# Mutating a minibinder against the Fic protein

The binder covers a largely helical surface of the Fic protein (filamentation induced by cAMP) from Hyphomicrobiales. This surface combines exposed hydrophobic side chains, charged patches and a loop rich in ring-bearing residues. The 65-residue binder meets it with three helices, two strands and connecting loops. Every structure and binding outcome here is computed, and none is measured.

Target sequence: MPELIEELCDYVNDNWEAKTALHLAAYIMWRLNWIHPFSDGNGRTSRILSYVVLCIRIGYVLPGSKTIPDQIVDNRKPYFDALEAADDAWKTGIIDLNRMEKLLESLLAVQLTDILDQAAGTHHLEP

Starting binder: MSIRDLLIDILVRIADALEHGTDLEFLGMTFPMNTPEAKADDDWEPKNPSGEQLTPAEFKRKFRR

Modelled complex:
């Protein structure tokens, strides 16, 4: 199992420049769950590492209290569907994170939009 | 520090938070580890059947720098 963790770290390191922030975050989210290194806390670990790497790769801490990890906890079915899609692709040795990347992108949009909604709890954004 | 080393450092910090039941603080962010919502982290059924797992303390020892 430690070799699998090292492989995860090598993938992110080696693809840091060539892959998008969403791809790297999606990869971490999927691969940690697939490896399942702990008896408990694997979900917390994968959500946290994925989110931290997303922030580091884009260059700043993402704003908003309705964070991607919190949104996943609130509705896990799309998240589990995305994990299963990546697992299915991996059965033939293919990394295909399209479902997870699209999920994370949508959750990021929700996080950023929620900030605007909180700021515009007034009528300022009605146009 | 390489991205590889950074990832291992973050994982070790997460393992430490799991071991002690404390929240994780990183880059000015706080990640709750002990709220009912955080602990309601039901295992998604993993497709890797190895079954090999580590306690947080064992993980820290194997990856300690």

Each variant is built on and compared with the current lead, initially the starting binder. Its mutations are carried forward only if it becomes the lead. Residues belong to the binder unless assigned to the target.

## Trp44 to Tyr, Lys47 to Asn, Glu52 to Arg, Ala57 to Glu

In the long loop, Trp44 lies against target Asn33, Phe80, Leu83, Glu84 and Asp87, Lys47 forms a salt bridge with target Asp87, and Glu52 hydrogen-bonds to the backbone of target Met1. Ala57 makes no steady contact. In this mutant, predicted binding is diminished.

Tyr44 covers less surface but hydrogen-bonds to target Asp87, Asn47 loses the salt bridge, and Glu57 stays clear. Arg52 only grazes target Met1, and its lost hydrogen bond may contribute.

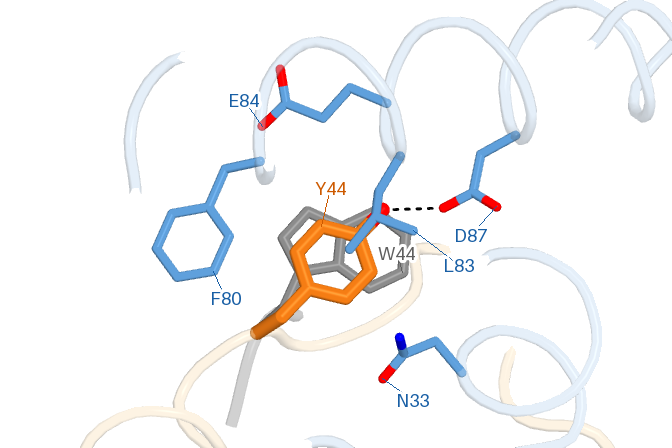
Trp44 to Tyr beside target Phe80, Leu83 and Asp87, with the old side chain gray, the new one orange and target residues blue. Dashes in these pictures mark polar contacts in a single prediction; the description keeps to bonds found in a majority of the models.

## Leu11 to Tyr, Leu18 to Tyr, Phe26 to Trp

On the first helix, Leu11 contacts target Leu49, and Leu18 contacts target Phe38 and Gly41. On the first strand, Phe26 meets target Val52. Carrying these mutations, the binder is expected to be far weaker than the current lead.

Trp26 reaches further, but both tyrosines leave the leucines' partners: Tyr11 turns toward target Ile5 and Leu32, and Tyr18 toward target Asp40 and Arg44. The rings may be too bulky for this helix face.

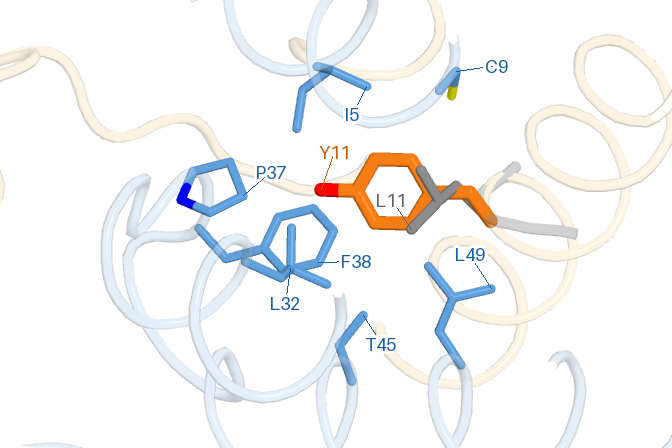
Leu11 to Tyr among target Ile5, Leu32, Phe38, Thr45 and Leu49.

## Ile3 to Val, Phe31 to Pro, Glu52 to Gln

Ile3 touches target Val12, Asn13 and Trp16, while Phe31, on the second strand, spans target Ile48, Tyr51 and Val52. Glu52 bonds to target Met1. These mutations appear to impair binding in the model.

Val3 keeps its contacts, but Pro31 retains only target Ile48 and Gln52 loses the hydrogen bond. Proline plausibly both uncovers the hydrophobic patch and disturbs the strand.

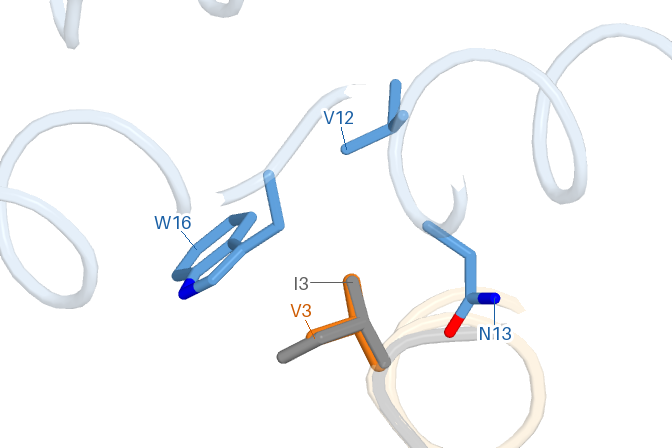
Ile3 to Val beside target Val12, Asn13 and Trp16.

## Leu7 to Phe, Ile10 to Leu, Gln53 to Leu

Leu7 rests on target Cys9 and Val12, and Ile10 on target Leu49. In the loop, Gln53 hydrogen-bonds to the backbone of target Phe38. The mutant's predicted binding is reduced.

Phe7 and Leu10 gain hydrophobic neighbors, but Leu53 cannot make the side-chain hydrogen bond, and the helix loses its backbone bonds to target Asn13. The added packing may not repay these polar losses.

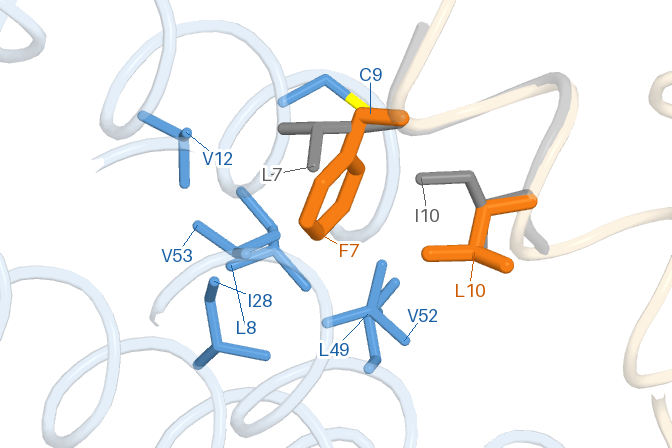
Leu7 to Phe and Ile10 to Leu near target Cys9, Val12, Leu49 and Val53.

## Leu24 to Phe, Phe26 to Tyr, Trp44 to Tyr

Leu24 only brushes target Ile48, Phe26 contacts target Val52, and Trp44 covers the patch around target Phe80. With these mutations, the binder is predicted to be stronger, and it becomes the current lead.

Phe24 now rests against target Ile48, and Tyr26 keeps its partner. Tyr44 retains target Phe80 and Leu83 while hydrogen-bonding to target Asp87 and the backbone of target Glu84. A ring with a hydroxyl seems suited to this hydrophobic patch with an acidic rim. Tyr44 also appears in the first variant, however, so it does not ensure a gain.

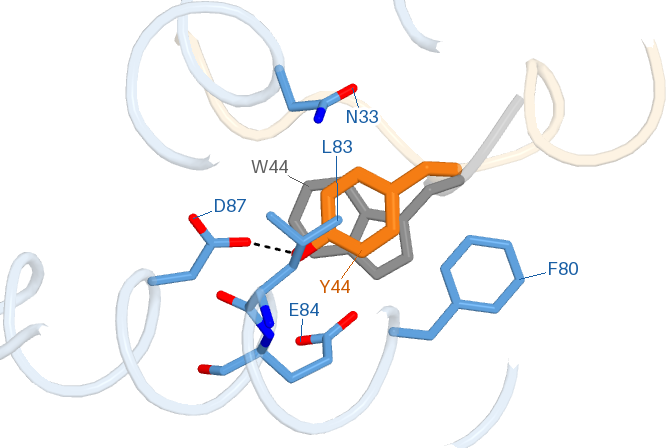
Trp44 to Tyr beside target Phe80, Leu83, Glu84 and Asp87.

## Arg4 to Ala, Leu6 to Ile, Lys47 to Asn, Leu54 to Ser

Arg4 pairs with target Asp10, and Lys47 with target Glu84 and Asp87. Leu6 grazes target Ile56, and Leu54, in the loop, lies against target Met1. These mutations appear to weaken predicted binding.

The salt bridges disappear and Ile6 makes no steady contact. Ser54 keeps its backbone hydrogen bonds but leaves target Met1. That lost packing may matter, although its share cannot be separated.

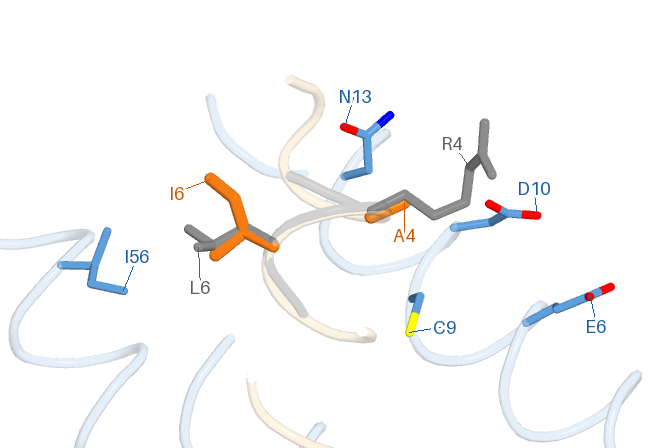
Arg4 to Ala and Leu6 to Ile, with target Cys9, Asp10, Asn13 and Ile56.

## Ala38 to Leu, Tyr44 to Met, Asn48 to Glu, Phe59 to Asp

Ala38, on the second helix, contacts target Arg44 and Arg47, Tyr44 covers target Phe80, and Asn48 bonds to target Trp34 and Ile35. Phe59, on the third helix, meets target Ile5 and Phe38. In this mutant, computed binding is greatly diminished.

The binder shifts on the target. Leu38 reaches target Val73, but Met44 scarcely touches, and Glu48 and Asp59 lose steady contact. Removing two aromatic anchors, one in exchange for a charge facing hydrophobic surface, is a likely cause.

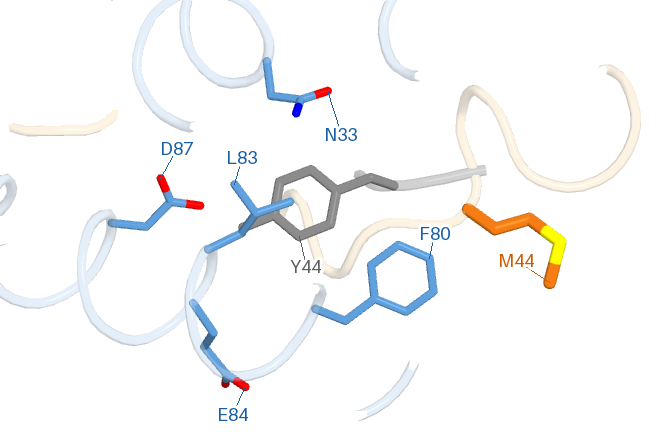
Tyr44 to Met beside target Phe80, Leu83, Glu84 and Asp87.

## Phe24 to Lys, Tyr26 to Val, Glu52 to Ala

Phe24 and Tyr26 lie on target Ile48 and Val52, respectively, and Glu52 bonds to target Met1. Carrying these mutations, the binder is predicted to be much weaker than the current lead.

Val26 keeps its partner, but Lys24 loses contact and Ala52 loses the hydrogen bond. A charged side chain is probably a poor replacement for a ring facing isoleucine.

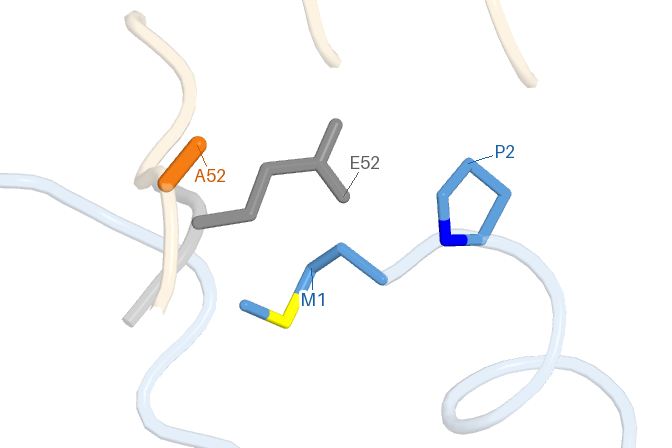
Glu52 to Ala near target Met1 and Pro2.

## Glu52 to Ile, Leu54 to Ala, Phe63 to Ile

Glu52 and Leu54 contact target Met1, while Phe63, on the third helix, covers target Pro2, Ile5 and Glu6. The mutations appear to impair modelled binding.

Ile52 and Ala54 both leave target Met1, and Ile63 keeps only target Ile5. The binder's hold on the start of the target chain presumably loosens, even though the backbone bonds at position 54 survive.

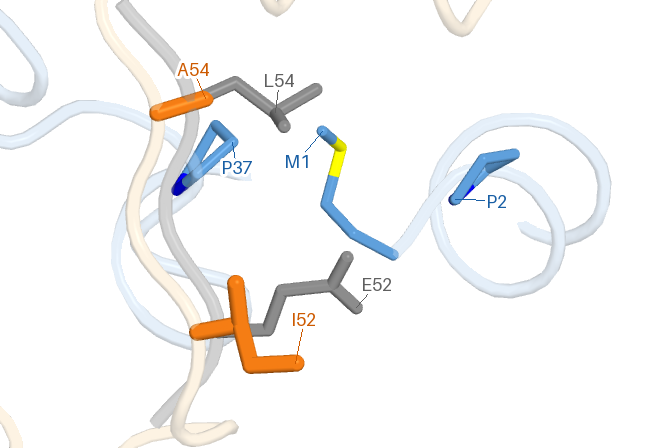
Leu54 to Ala and Glu52 to Ile near target Met1, Pro2 and Pro37.

## Arg4 to Phe, Leu27 to Gly, Lys62 to Arg

Arg4 pairs with target Asp10, Leu27 brushes target Ile56 and Val61 between the strands, and Lys62 touches target Pro2. In this mutant, predicted binding is about the same, and the current lead stands.

Phe4 lies along target Glu6, Cys9, Asp10 and Asn13, while Gly27 and Arg62 make only marginal contact. Broader packing may offset the missing salt bridge.

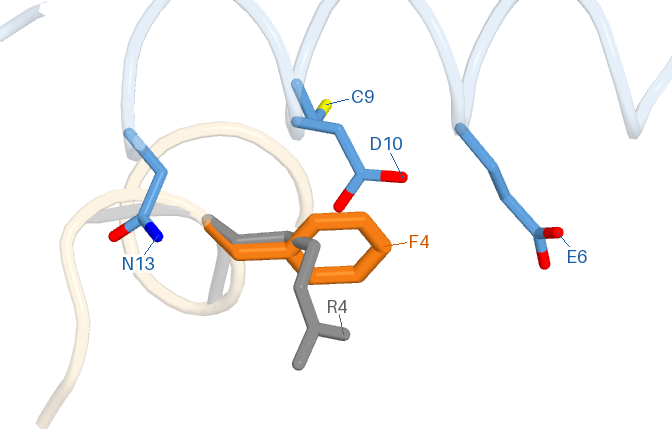
Arg4 to Phe beside target Glu6, Cys9, Asp10 and Asn13.

## Ile3 to Pro, Arg4 to Lys, Asp41 to Gly, Lys47 to Glu

Ile3 contacts target Val12, Asn13 and Trp16. The other three form salt bridges: Arg4 with target Asp10, Asp41 with target Arg47, and Lys47 with target Glu84 and Asp87. Carrying these mutations, the binder is expected to be stronger, and it becomes the current lead.

Lys4 pairs with both target Glu6 and Asp10. Pro3 keeps target Asn13 and Trp16, near the helix start where proline is readily accommodated. Gly41 bonds to target Arg47 through its backbone, and Glu47 only grazes target Lys91. No single mutation can be credited, but the salt bridges at 41 and 47 seem dispensable.

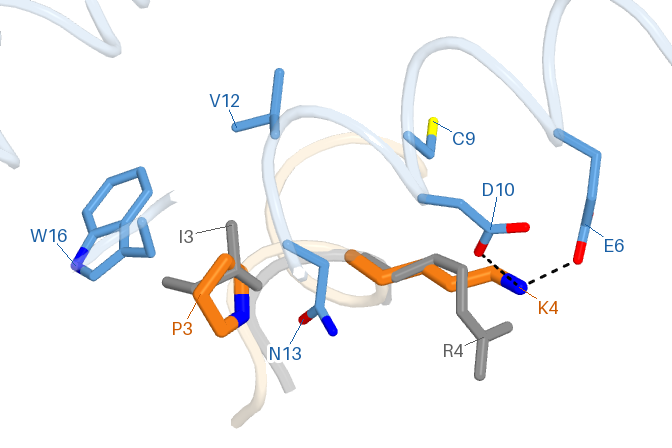
Arg4 to Lys and Ile3 to Pro beside target Glu6, Asp10, Asn13 and Trp16.

## Ala40 to Phe, Gly41 to Leu, Glu52 to Arg, Phe63 to Tyr

On the second helix, Ala40 touches target Arg76 and Gly41 bonds to target Arg47. Glu52 holds target Met1, and Phe63 covers target Pro2 and Ile5. These mutations appear to impair predicted binding severely.

Phe40 keeps its partner, and Leu41 reaches target Ile72, Val73 and Tyr79 but loses the backbone bond. Arg52 loses its hydrogen bond, Tyr63 leaves target Pro2, and Lys39 approaches the like-charged target Arg44. The added bulk may displace the helix.

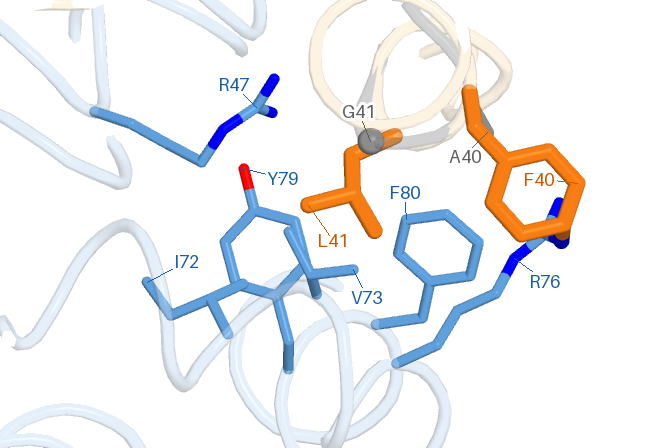
Gly41 to Leu and Ala40 to Phe near target Arg47, Val73, Arg76 and Tyr79.

## Lys4 to Arg, Leu18 to Pro, Glu45 to Asp

Lys4 pairs with target Glu6 and Asp10, Leu18 rests on target Phe38 and Gly41, and Glu45 brushes target His36 from the loop. The mutant's computed binding is sharply reduced.

Arg4 keeps both salt bridges, and Asp45 gives up only a marginal contact. Pro18 is the likeliest cause, since it leaves target Phe38 and may distort the helix.

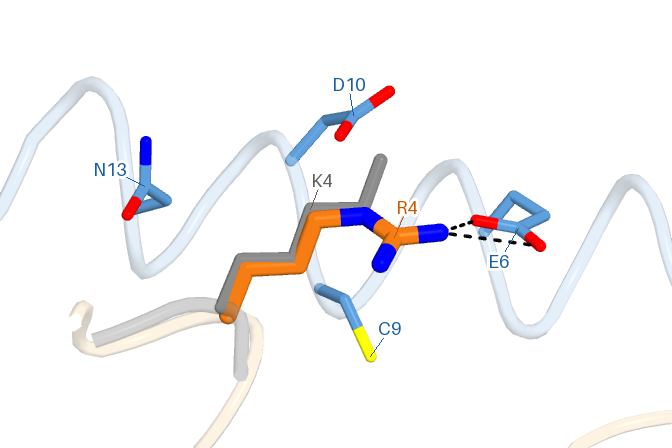
Lys4 to Arg beside target Glu6, Cys9, Asp10 and Asn13.

## Ala15 to Leu, Phe24 to Tyr, Glu45 to His, Pro49 to Trp

Ala15 faces target Phe38, Phe24 meets target Ile48, Glu45 grazes target His36, and Pro49, in the loop, sits on target Trp34 and Ile35. With these mutations, the binder is predicted to be far weaker.

Leu15 and Tyr24 keep their partners, and His45 hydrogen-bonds to target His36. Trp49 moves to that histidine, abandoning the proline's site. Leu18 also loses target Phe38, possibly crowded out by Leu15.

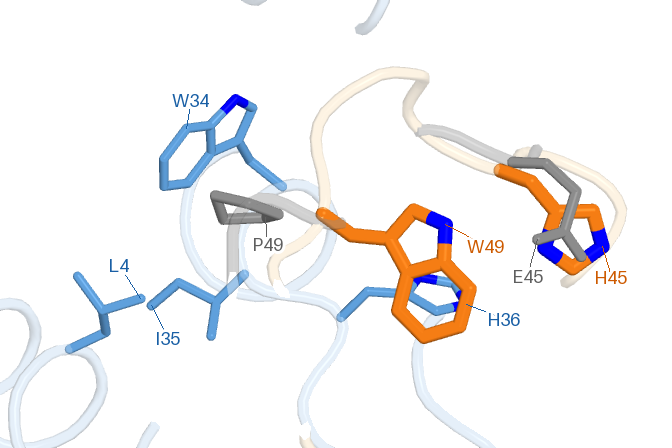
Pro49 to Trp and Glu45 to His near target Trp34, Ile35 and His36.

## Leu7 to Ile, Phe24 to Leu, Glu52 to Tyr

Leu7 contacts target Cys9, Val12 and Val53, Phe24 covers target Ile48, and Glu52 bonds to target Met1. These mutations appear to lower modelled binding.

Ile7 exchanges target Val53 for Leu49, and Tyr52 preserves the hydrogen bond. Leu24 again only brushes target Ile48, which supports a role for the ring's longer reach.

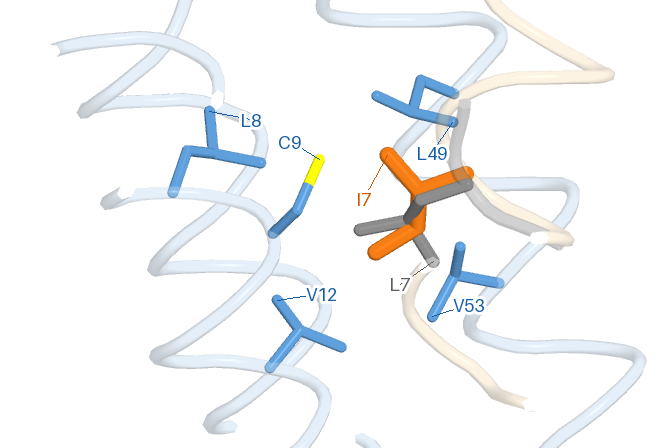
Leu7 to Ile among target Cys9, Val12, Leu49 and Val53.

## Lys39 to Ile, Glu52 to Arg, Pro56 to Ser, Lys62 to Leu

Lys39 and Pro56 lightly touch target Arg44 and Phe38, respectively. Glu52 bonds to target Met1, and Lys62 rests on target Pro2. In this mutant, predicted binding is diminished.

All four new side chains make only glancing contact. The lost hydrogen bond at 52 may contribute, as may Leu18 slipping off target Phe38.

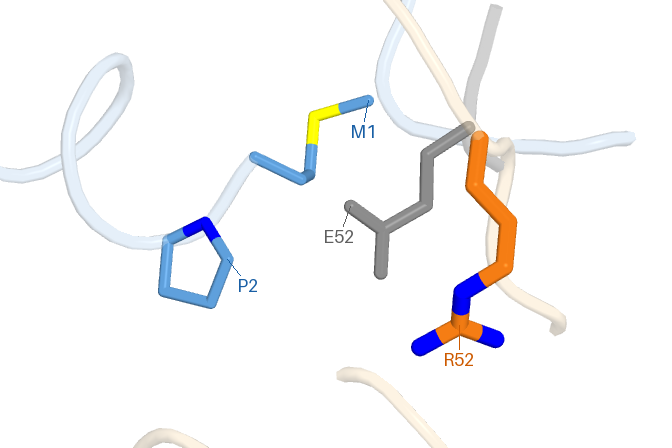
Glu52 to Arg near target Met1 and Pro2.

## Lys4 to Ala, Ile14 to Asp, Leu18 to Ala, Phe31 to Tyr

Lys4 pairs with target Glu6 and Asp10, Ile14 contacts target Thr45 and Ile48, Leu18 meets target Phe38, and Phe31 spans target Ile48, Tyr51 and Val52. Carrying these mutations, the binder is expected to be much weaker than the current lead.

Ala4 loses the salt bridges, Ala18 loses steady contact, and Tyr31 loses target Val52. Asp14 hydrogen-bonds to target Thr45 but leaves Ile48. One new polar bond probably cannot replace so much hydrophobic packing.

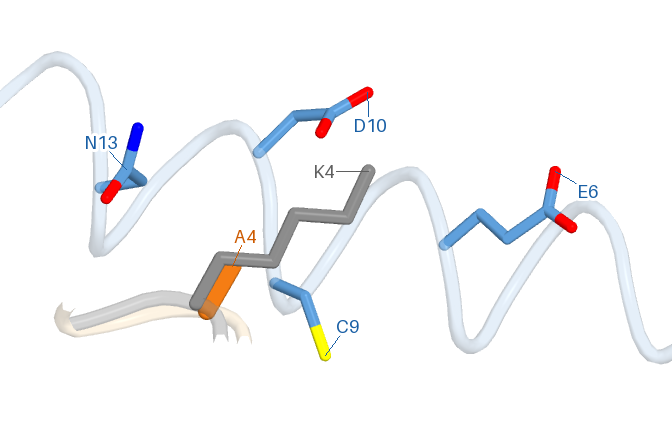
Lys4 to Ala beside target Glu6, Cys9, Asp10 and Asn13.

## The final design

The best design combines Leu24 to Phe, Phe26 to Tyr and Trp44 to Tyr with Ile3 to Pro, Arg4 to Lys, Asp41 to Gly and Lys47 to Glu. Its interface is confidently modelled, and its predicted binding is far better than the starting binder's.

Final binder: MSPKDLLIDILVRIADALEHGTDFEYLGMTFPMNTPEAKAGDDYEPENPSGEQLTPAEFKRKFRR

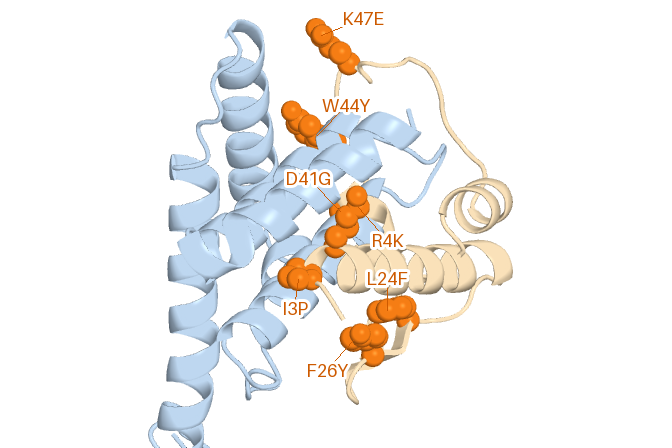
The final complex, with the target pale blue, the binder pale orange and side chains that differ from the start as orange spheres.

## What the predictions favor on this target

Because mutations come in groups, each preference is an inference. The predictions favor aliphatic side chains at binder positions 7, 10, 11, 14 and 18, facing target Val12, Phe38, Ile48 and Leu49, with a small residue at 15. Every variant replacing Leu18 fares far worse. Aromatic rings suit positions 24, 26 and 31 over target Ile48, Tyr51 and Val52, and positions 59 and 63 over target Ile5.

At the polar edges, the predictions favor Lys4 beside target Glu6 and Asp10, Tyr44 between target Phe80 and Asp87, and Gln53 against the backbone of target Phe38. Glu52 and Leu54 hold target Met1, and every variant replacing either falls behind. A positive charge at 47 appears unnecessary.

The changes to avoid are charges at 14, 24 or 59, proline at 18 or 31, and added bulk at 11, 15, 40, 41 or 49. Extra contacts alone do not secure better predicted binding, particularly when existing packing or hydrogen bonds are lost.